# Side-chain swaps in a minibinder against a TraG family protein

Target, a TraG family protein from Oscillospiraceae: MLYSILAFGLFMGKGGGGFDGYLAKFMVMSTPQMELSDRIHELEEQIPAIEKYHEFVAYHKKYTSLEGKAKTKYKSDFCYELDEYHKAYKKLIELFPDAHIPKLSKLKTELEKARTDYAQQSAERKALKKEADRLSRLAQQKRDSHRTLARYMENEQAAKRKKGQLE

Starting binder: MSLEERKKIYRAIVPILQKLVVESVKKADESGDPGEKIEYIIIALQLKLKISDSVDEYAELLEKSN

Folding the sequences together gives this model.
């Protein structure tokens, strides 16, 4: 019964370094994928913030160039866009406190690479998870069979002891 | 609980689970009893499932925070 689980592990090992190799590969993959998740999250926050700033900065520049009644009317007419600029500017200061904003094309390239790397590693991890789940179910079936046999043997021994104690 | 605190929890838990997998496999290898070996192998496999789920949950946590 245990041999089927070990044989499956050895079978996987011919392609992946044995049961020990399978475990080591699984463990090594988890930390790098969480780091990729961190970087993807960071880039997904940074890129839209930069894009939003560029989208609304023209309204701010127009507003600052106006004076008097024209400025007051412009603020009334475009209060949403000016508010969106303010939010985007505050977000950029939060994301880039040293005011060093990377080139947008570089960040987009890095995001695509990080997404590709994560997808590849995630697919491999999920394949290993699927195999582990199947092995877990097989192992549980074999454990249940082993427990049934062990309980049967205990009951036979208990019955023999009671017979031996009849006086 | 803040995003950063939740990230720290996942970053702390995953290494602990990894250590428990190693320990469970070691105990299975050292055991001479087939029933005991099966128990430790099941524990190791279920811990591996939990680690994989934790990686996915971490990615989902970050997606929802945007």
């Amino acid at each position: 019964m245990l041999y089927s689980i070990l044989a499956f592990g050895l079978f996987m090992g011919k392609g992946g370094g044995g049961f020990d190799g399978y475990l080591a590969k699984f463990m090594v993959m988890s930390t790098p994928q969480m780091e990729l998740s961190d970087r993807i999250h960071e880039l997904e926050e940074q890129i839209p913030a930069i894009e939003k700033y560029h989208e609304f900065v023209a309204y701010h520049k127009k507003y600052t160039s106006l004076e008097g009644k024209a400025k007051t009317k412009y603020k009334s007419d475009f209060c949403y866009e000016l508010d969106e600029y303010h939010k985007a500017y505050k977000k950029l200061i939060e994301l880039f406190p040293d005011a060093h904003i990377p080139k947008l094309s570089k960040l987009k390239t890095e995001l695509e690479k990080a997404r590709t790397d994560y997808a590849q590693q995630s697919a491999e991890r999920k394949a290993l998870k699927k195999e582990a789940d199947r092995l877990s179910r097989l192992a549980q079936q074999k454990r249940d069979s082993h427990r049934t046999l062990a309980r049967y043997m205990e009951n036979e021994q208990a019955a023999k002891r009671k017979k031996g104690q009849l006086e | 609980m803040s995003l950063e605190e939740r990230k720290k929890i996942y970053r702390a838990i995953v290494p602990i689970l990894q250590k428990l997998v190693v320990e469970s496999v070691k105990k299975a290898d050292e055991s001479g009893d087939p029933g005991e070996k099966i128990e430790y192998i099941i524990i190791a496999l279920q811990l591996k499932l939990k680690i994989s789920d934790s990686v996915d949950e971490y990615a989902e946590l970050l997606e929802k925070s945007n």

All structures and binding outcomes here are predictions from modelled interfaces, not measurements.

## L45M, I51M, S52R and V55Y

The predicted effect of these swaps, judged against the starting binder, was a large reduction in binding. All lay in the binder's second helix, where Ser52 had hydrogen-bonded to target Arg125 and Val55 had rested against target Ser30 and Arg125. Larger side chains may have crowded this patch, but the variant could not be placed reliably on the target.

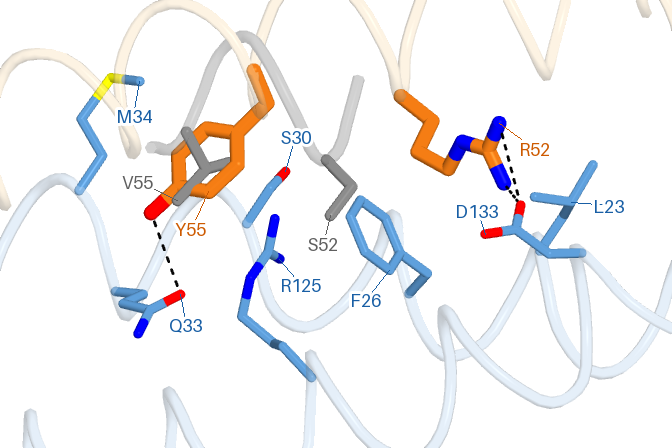
S52R and V55Y near target Phe26, Ser30 and Arg125, with old side chains gray, new ones orange and target residues blue. Throughout, dashed lines are the polar contacts of just the one model drawn; only those that persist from model to model count as bonds in the text.

## I38M, V55L, Y58N and L62H

Relative to the parent, the best design so far, this variant made the modelled interaction much weaker. It removed the binder's Tyr58 ring, which had lain against target Met34, Ser37 and Asp38. Again no dependable binding arrangement emerged, leaving the cause uncertain.

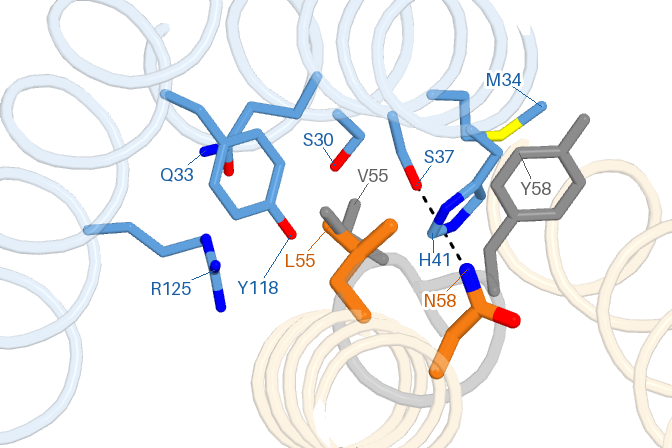
V55L and Y58N near target Met34, Ser37 and Arg125.

## V22M and L49M

Predicted affinity improved with this pair, and the variant became the parent. Binder Met22, in the first helix, still touched target Met27, while binder Met49, in the second, kept leucine's contacts with target Lys129, Ala132 and Asp133. Flexible methionine may have fitted these surfaces better, although the unchanged partners did not explain the gain.

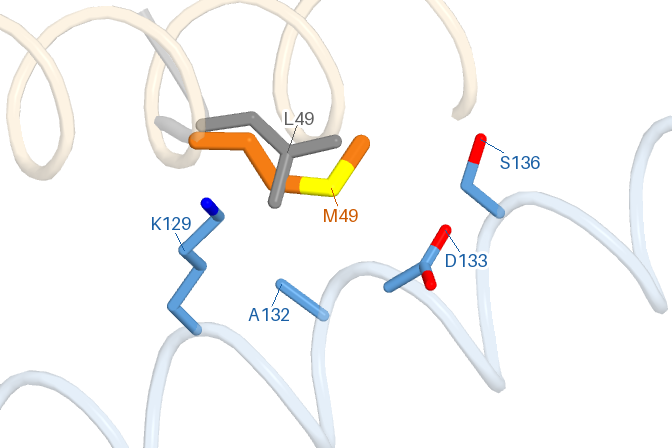
L49M beside target Lys129, Ala132 and Asp133.

## M49N and A59L

Computed binding with M49N and A59L worsened sharply. Binder Asn49 hardly reached the residues methionine had covered, and binder Ser52 lost its packing against target Arg125 and Lys129. Binder Leu59 gained target Tyr118, but a short, polar residue at 49 was probably a poor partner for alanine and the hydrocarbon stem of lysine.

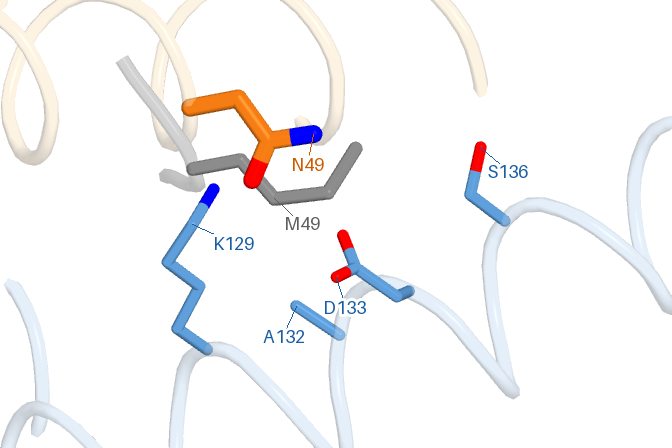
M49N beside target Lys129, Ala132 and Asp133.

## I51M and Y58F

The expected effect of these swaps was a large drop in binding. Binder Phe58 kept tyrosine's packing but lacked the hydroxyl to hydrogen-bond with target Asp38. Binder Met51 also lost isoleucine's contact with target Phe26, so either change could have been responsible.

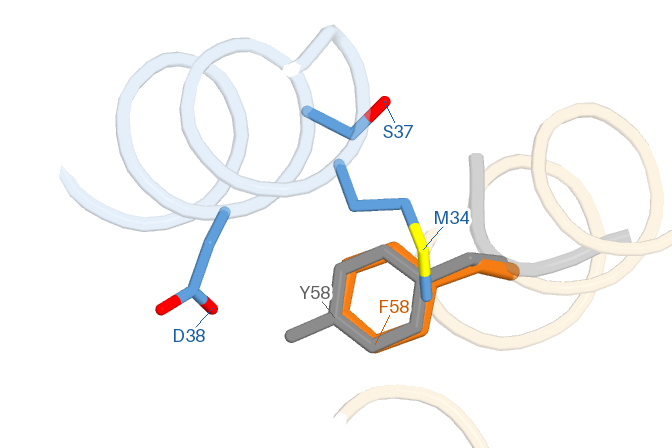
Y58F beside target Met34, Ser37 and Asp38.

## M22Y, P34E, L62H and N66Y

These swaps left the modelled interaction about as strong as the parent's and were not kept. Neither new tyrosine engaged the target steadily, and the binder's terminal hydrogen bonds to target His41 and Glu44 disappeared. Binder His62 still touched target His41, while binder Glu34 formed a salt bridge with target Lys142, perhaps offsetting the losses.

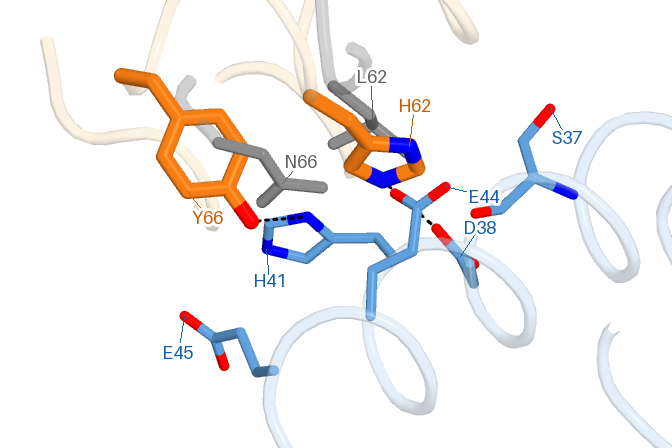
L62H and N66Y near target Ser37, His41 and Glu44.

## Y58R and L62V

Predicted affinity declined steeply with this pair. Binder Arg58 formed a salt bridge with target Asp38 and still touched Met34, but both swapped residues lost target Ser37. Charge pairing apparently could not make up for the lost packing of ring and leucine.

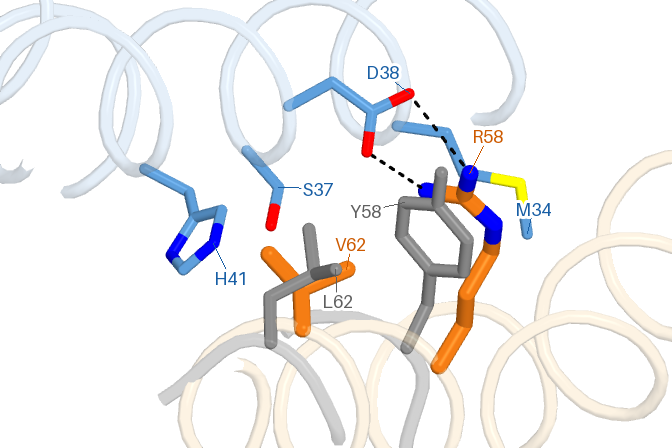
Y58R and L62V near target Met34, Ser37, Asp38 and His41.

## V21M, E39D, L45F and Q46S

Binding with these swaps was predicted to worsen. Binder Met21 and Phe45 both reached target Phe26, but the first helix lost packing on target Phe19 and Met27, suggesting that the added bulk displaced it. The shorter binder Asp39 kept a salt bridge to target Arg143 but lost the one to Arg147.

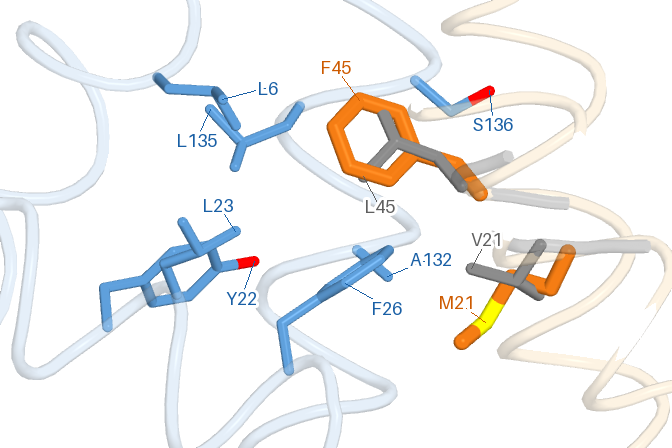
L45F and V21M near target Leu23, Phe26 and Leu135.

## S31T, P34E, K48V and N66K

The computed effect of this set was an improvement, and it became the parent. Binder Val48 kept lysine's contacts with target Leu23 and Phe26, though not Tyr22, plausibly suiting this greasy patch by removing a charge. Binder Lys66 replaced hydrogen bonds with a salt bridge to target Glu44, while Thr31 and Glu34 made no lasting contact. Binder Gln18 also gained a hydrogen bond to target Ser30. No single swap could be credited.

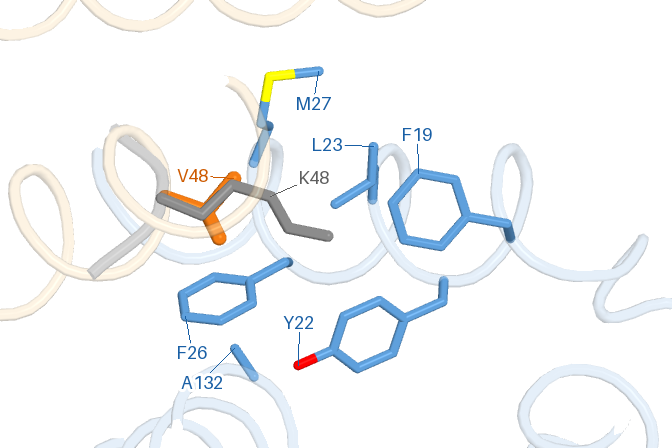
K48V beside target Tyr22, Leu23 and Phe26.

## K37P, E39D, A44Y and L62T

Relative to the new parent, these swaps made the predicted interaction far weaker. Binder Tyr44 reached target Phe19, but binder Asp39 again lost target Arg147 and binder Thr62 lost target Ser37. Binder Pro37 had no stable target contact, yet may have disturbed the second helix because proline lacks a backbone hydrogen-bond donor.

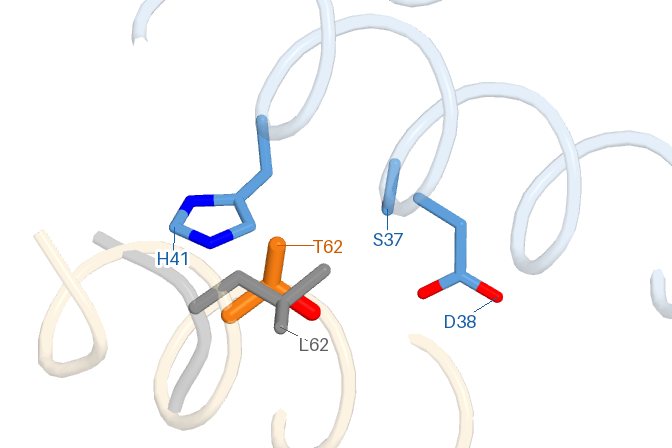
L62T near target Ser37, Asp38 and His41.

## V48K and M49L

Modelled affinity declined when these two starting residues were restored. Binder Lys48 regained target Tyr22 and binder Leu49 kept the same partners, but the binder's Gln18 lost its bond to target Ser30 and its Val21 left target Met27. This supported Val48 and Met49 as a pair without separating their contributions.

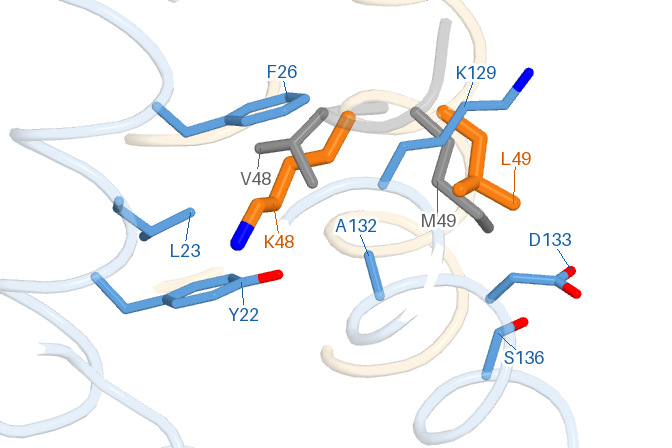
M49L and V48K near target Leu23, Phe26, Lys129 and Ala132.

## R11K, Q18H, V21T and I41V

Predicted binding with these swaps held, and the parent was retained. Binder Lys11 preserved the salt bridge to target Asp38. Binder His18 and Thr21 both touched target Met27, although glutamine's hydrogen bonds were gone, and binder Val41 added target Met12 to its Phe19 contact. Preserving charge and approximate size seemed sufficient here.

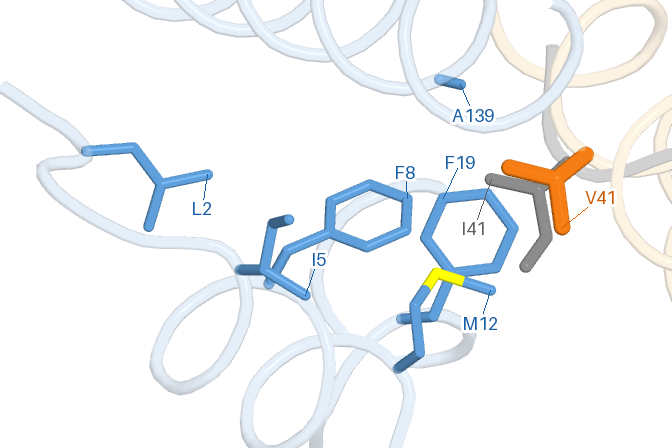
I41V near target Met12 and Phe19.

## Q18M, M22I, V55I and K66N

The expected effect of this set was neutral, so it was not carried forward. Binder Met18 packed against target Met27 and Ser30 without hydrogen bonds. Binder Ile22 lost target Met27, Ile55 lost target Met34, and Asn66 gave up the salt bridge to target Glu44. New packing by binder Val48 and Ile51 may have compensated.

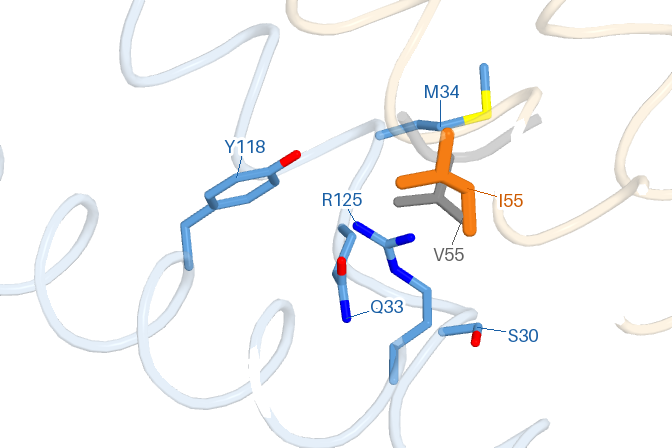
V55I near target Ser30, Met34 and Arg125.

## I51W and Y58G

This pair made the modelled interaction weaker than the parent's. Binder Trp51 reached target Phe26, Met29 and Arg125, which isoleucine had not engaged in this parent. Binder Gly58, however, lost all of tyrosine's contacts, and binder Gln18 left target Met27. The new ring may have only partly repaid these losses.

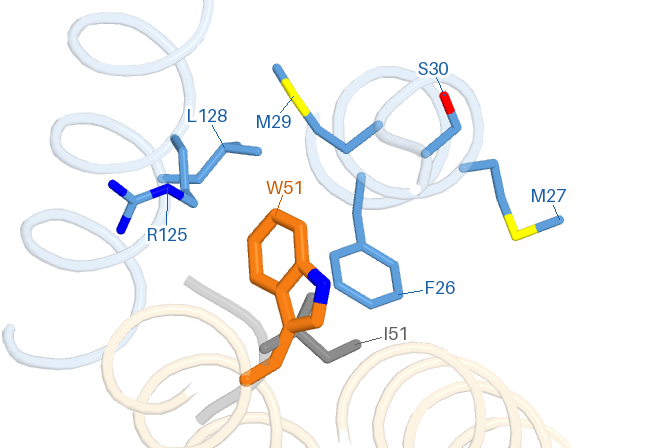
I51W near target Phe26, Met29 and Arg125.

## I41W, S52M, A59E and E63G

Computed affinity fell with these swaps. Binder Met52 added target Leu128 but lost serine's hydrogen bonds to Arg125, and binder Trp41 traded target Phe19 for Met12. Binder Glu59 hydrogen-bonded to target Ser37 and His41, and Gly63 removed a negative charge near target Glu44, but these apparent gains were evidently insufficient.

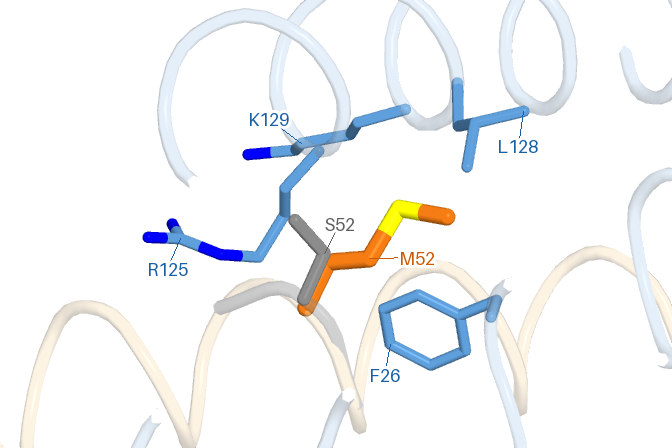
S52M near target Phe26, Arg125, Leu128 and Lys129.

## G35E and Y58E

Binding with G35E and Y58E was predicted to worsen greatly. Binder Glu35 gained a salt bridge to target Arg147, but binder Glu58 only grazed target Met34, and nearby binder Val55 lost target Ser30 and Met34. Replacing the ring with an acid near target Asp38 probably combined poor packing with repulsion.

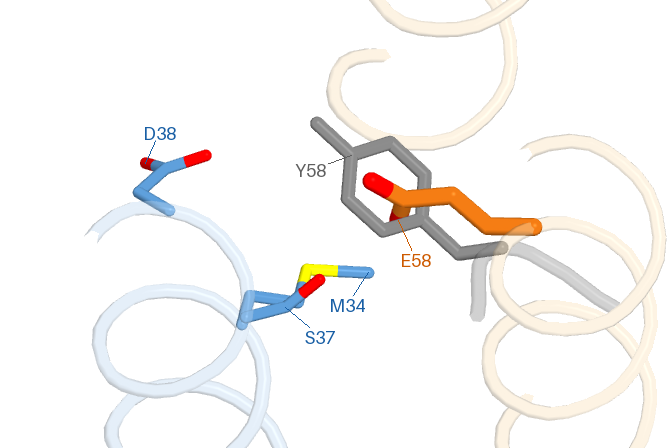
Y58E beside target Met34, Ser37 and Asp38.

## K37E, V48I, S52T and D53P

The predicted effect of these swaps was a large reduction in binding. Binder Thr52 lost target Phe26 and the hydrogen bonds to Arg125, while binder Ile48 exchanged target Leu23 for Ala132. Binder Pro53 gave up aspartate's salt bridge to target Lys129 and may also have bent the helix.

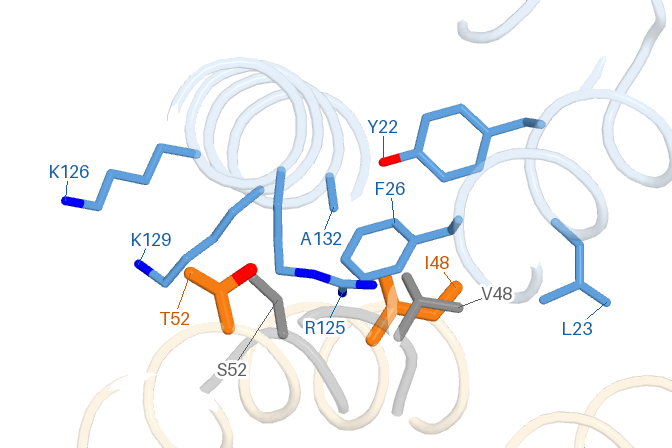
S52T and V48I near target Leu23, Phe26, Arg125 and Lys129.

## The final design and what the predictions favor

The best design carried V22M, S31T, P34E, K48V, L49M and N66K. It had a confidently modelled interface and was predicted to bind far better than the starting binder.

Final binder: MSLEERKKIYRAIVPILQKLVMESVKKADETGDEGEKIEYIIIALQLVMKISDSVDEYAELLEKSK

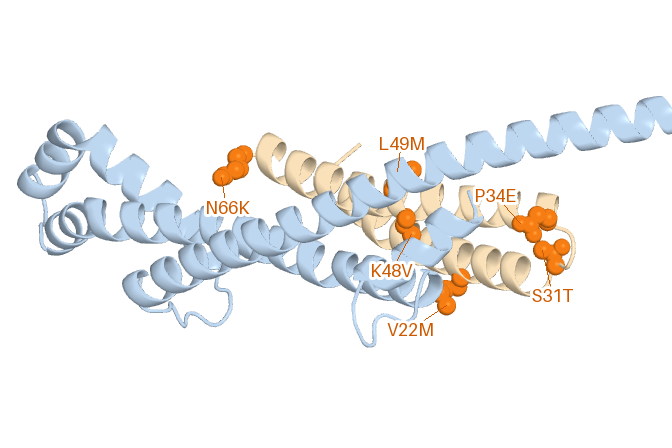
The final complex, with the target pale blue, the binder pale orange and side chains that differ from the start as orange spheres.

Because swaps came in groups, preferences at single positions remain inferences. The predictions favored nonpolar packing along the binder's second helix: Ile42 on target Ala139, Leu45 on target Phe19 and Leu135, compact Val48 on target Leu23 and Phe26, and flexible Met49 across target Lys129 and Ala132. They also favored small, hydrogen-bonding Ser52 beside target Arg125, and Tyr58, with both ring and hydroxyl, against target Met34 and Asp38. Every variant that replaced either of those two binder residues fared worse.

Complementary charges surrounded this packing. Binder Glu39, Asp53 and Asp56 paired with the target's arginines and lysines, while binder Lys7 and Arg11 met target Asp38. Binder positions 18, 22 and 66 appeared more forgiving. The predictions argued against shortening Glu39, placing a short polar residue at 49 or an acid at 58, putting proline in the second helix, and adding bulk at the expense of existing contacts.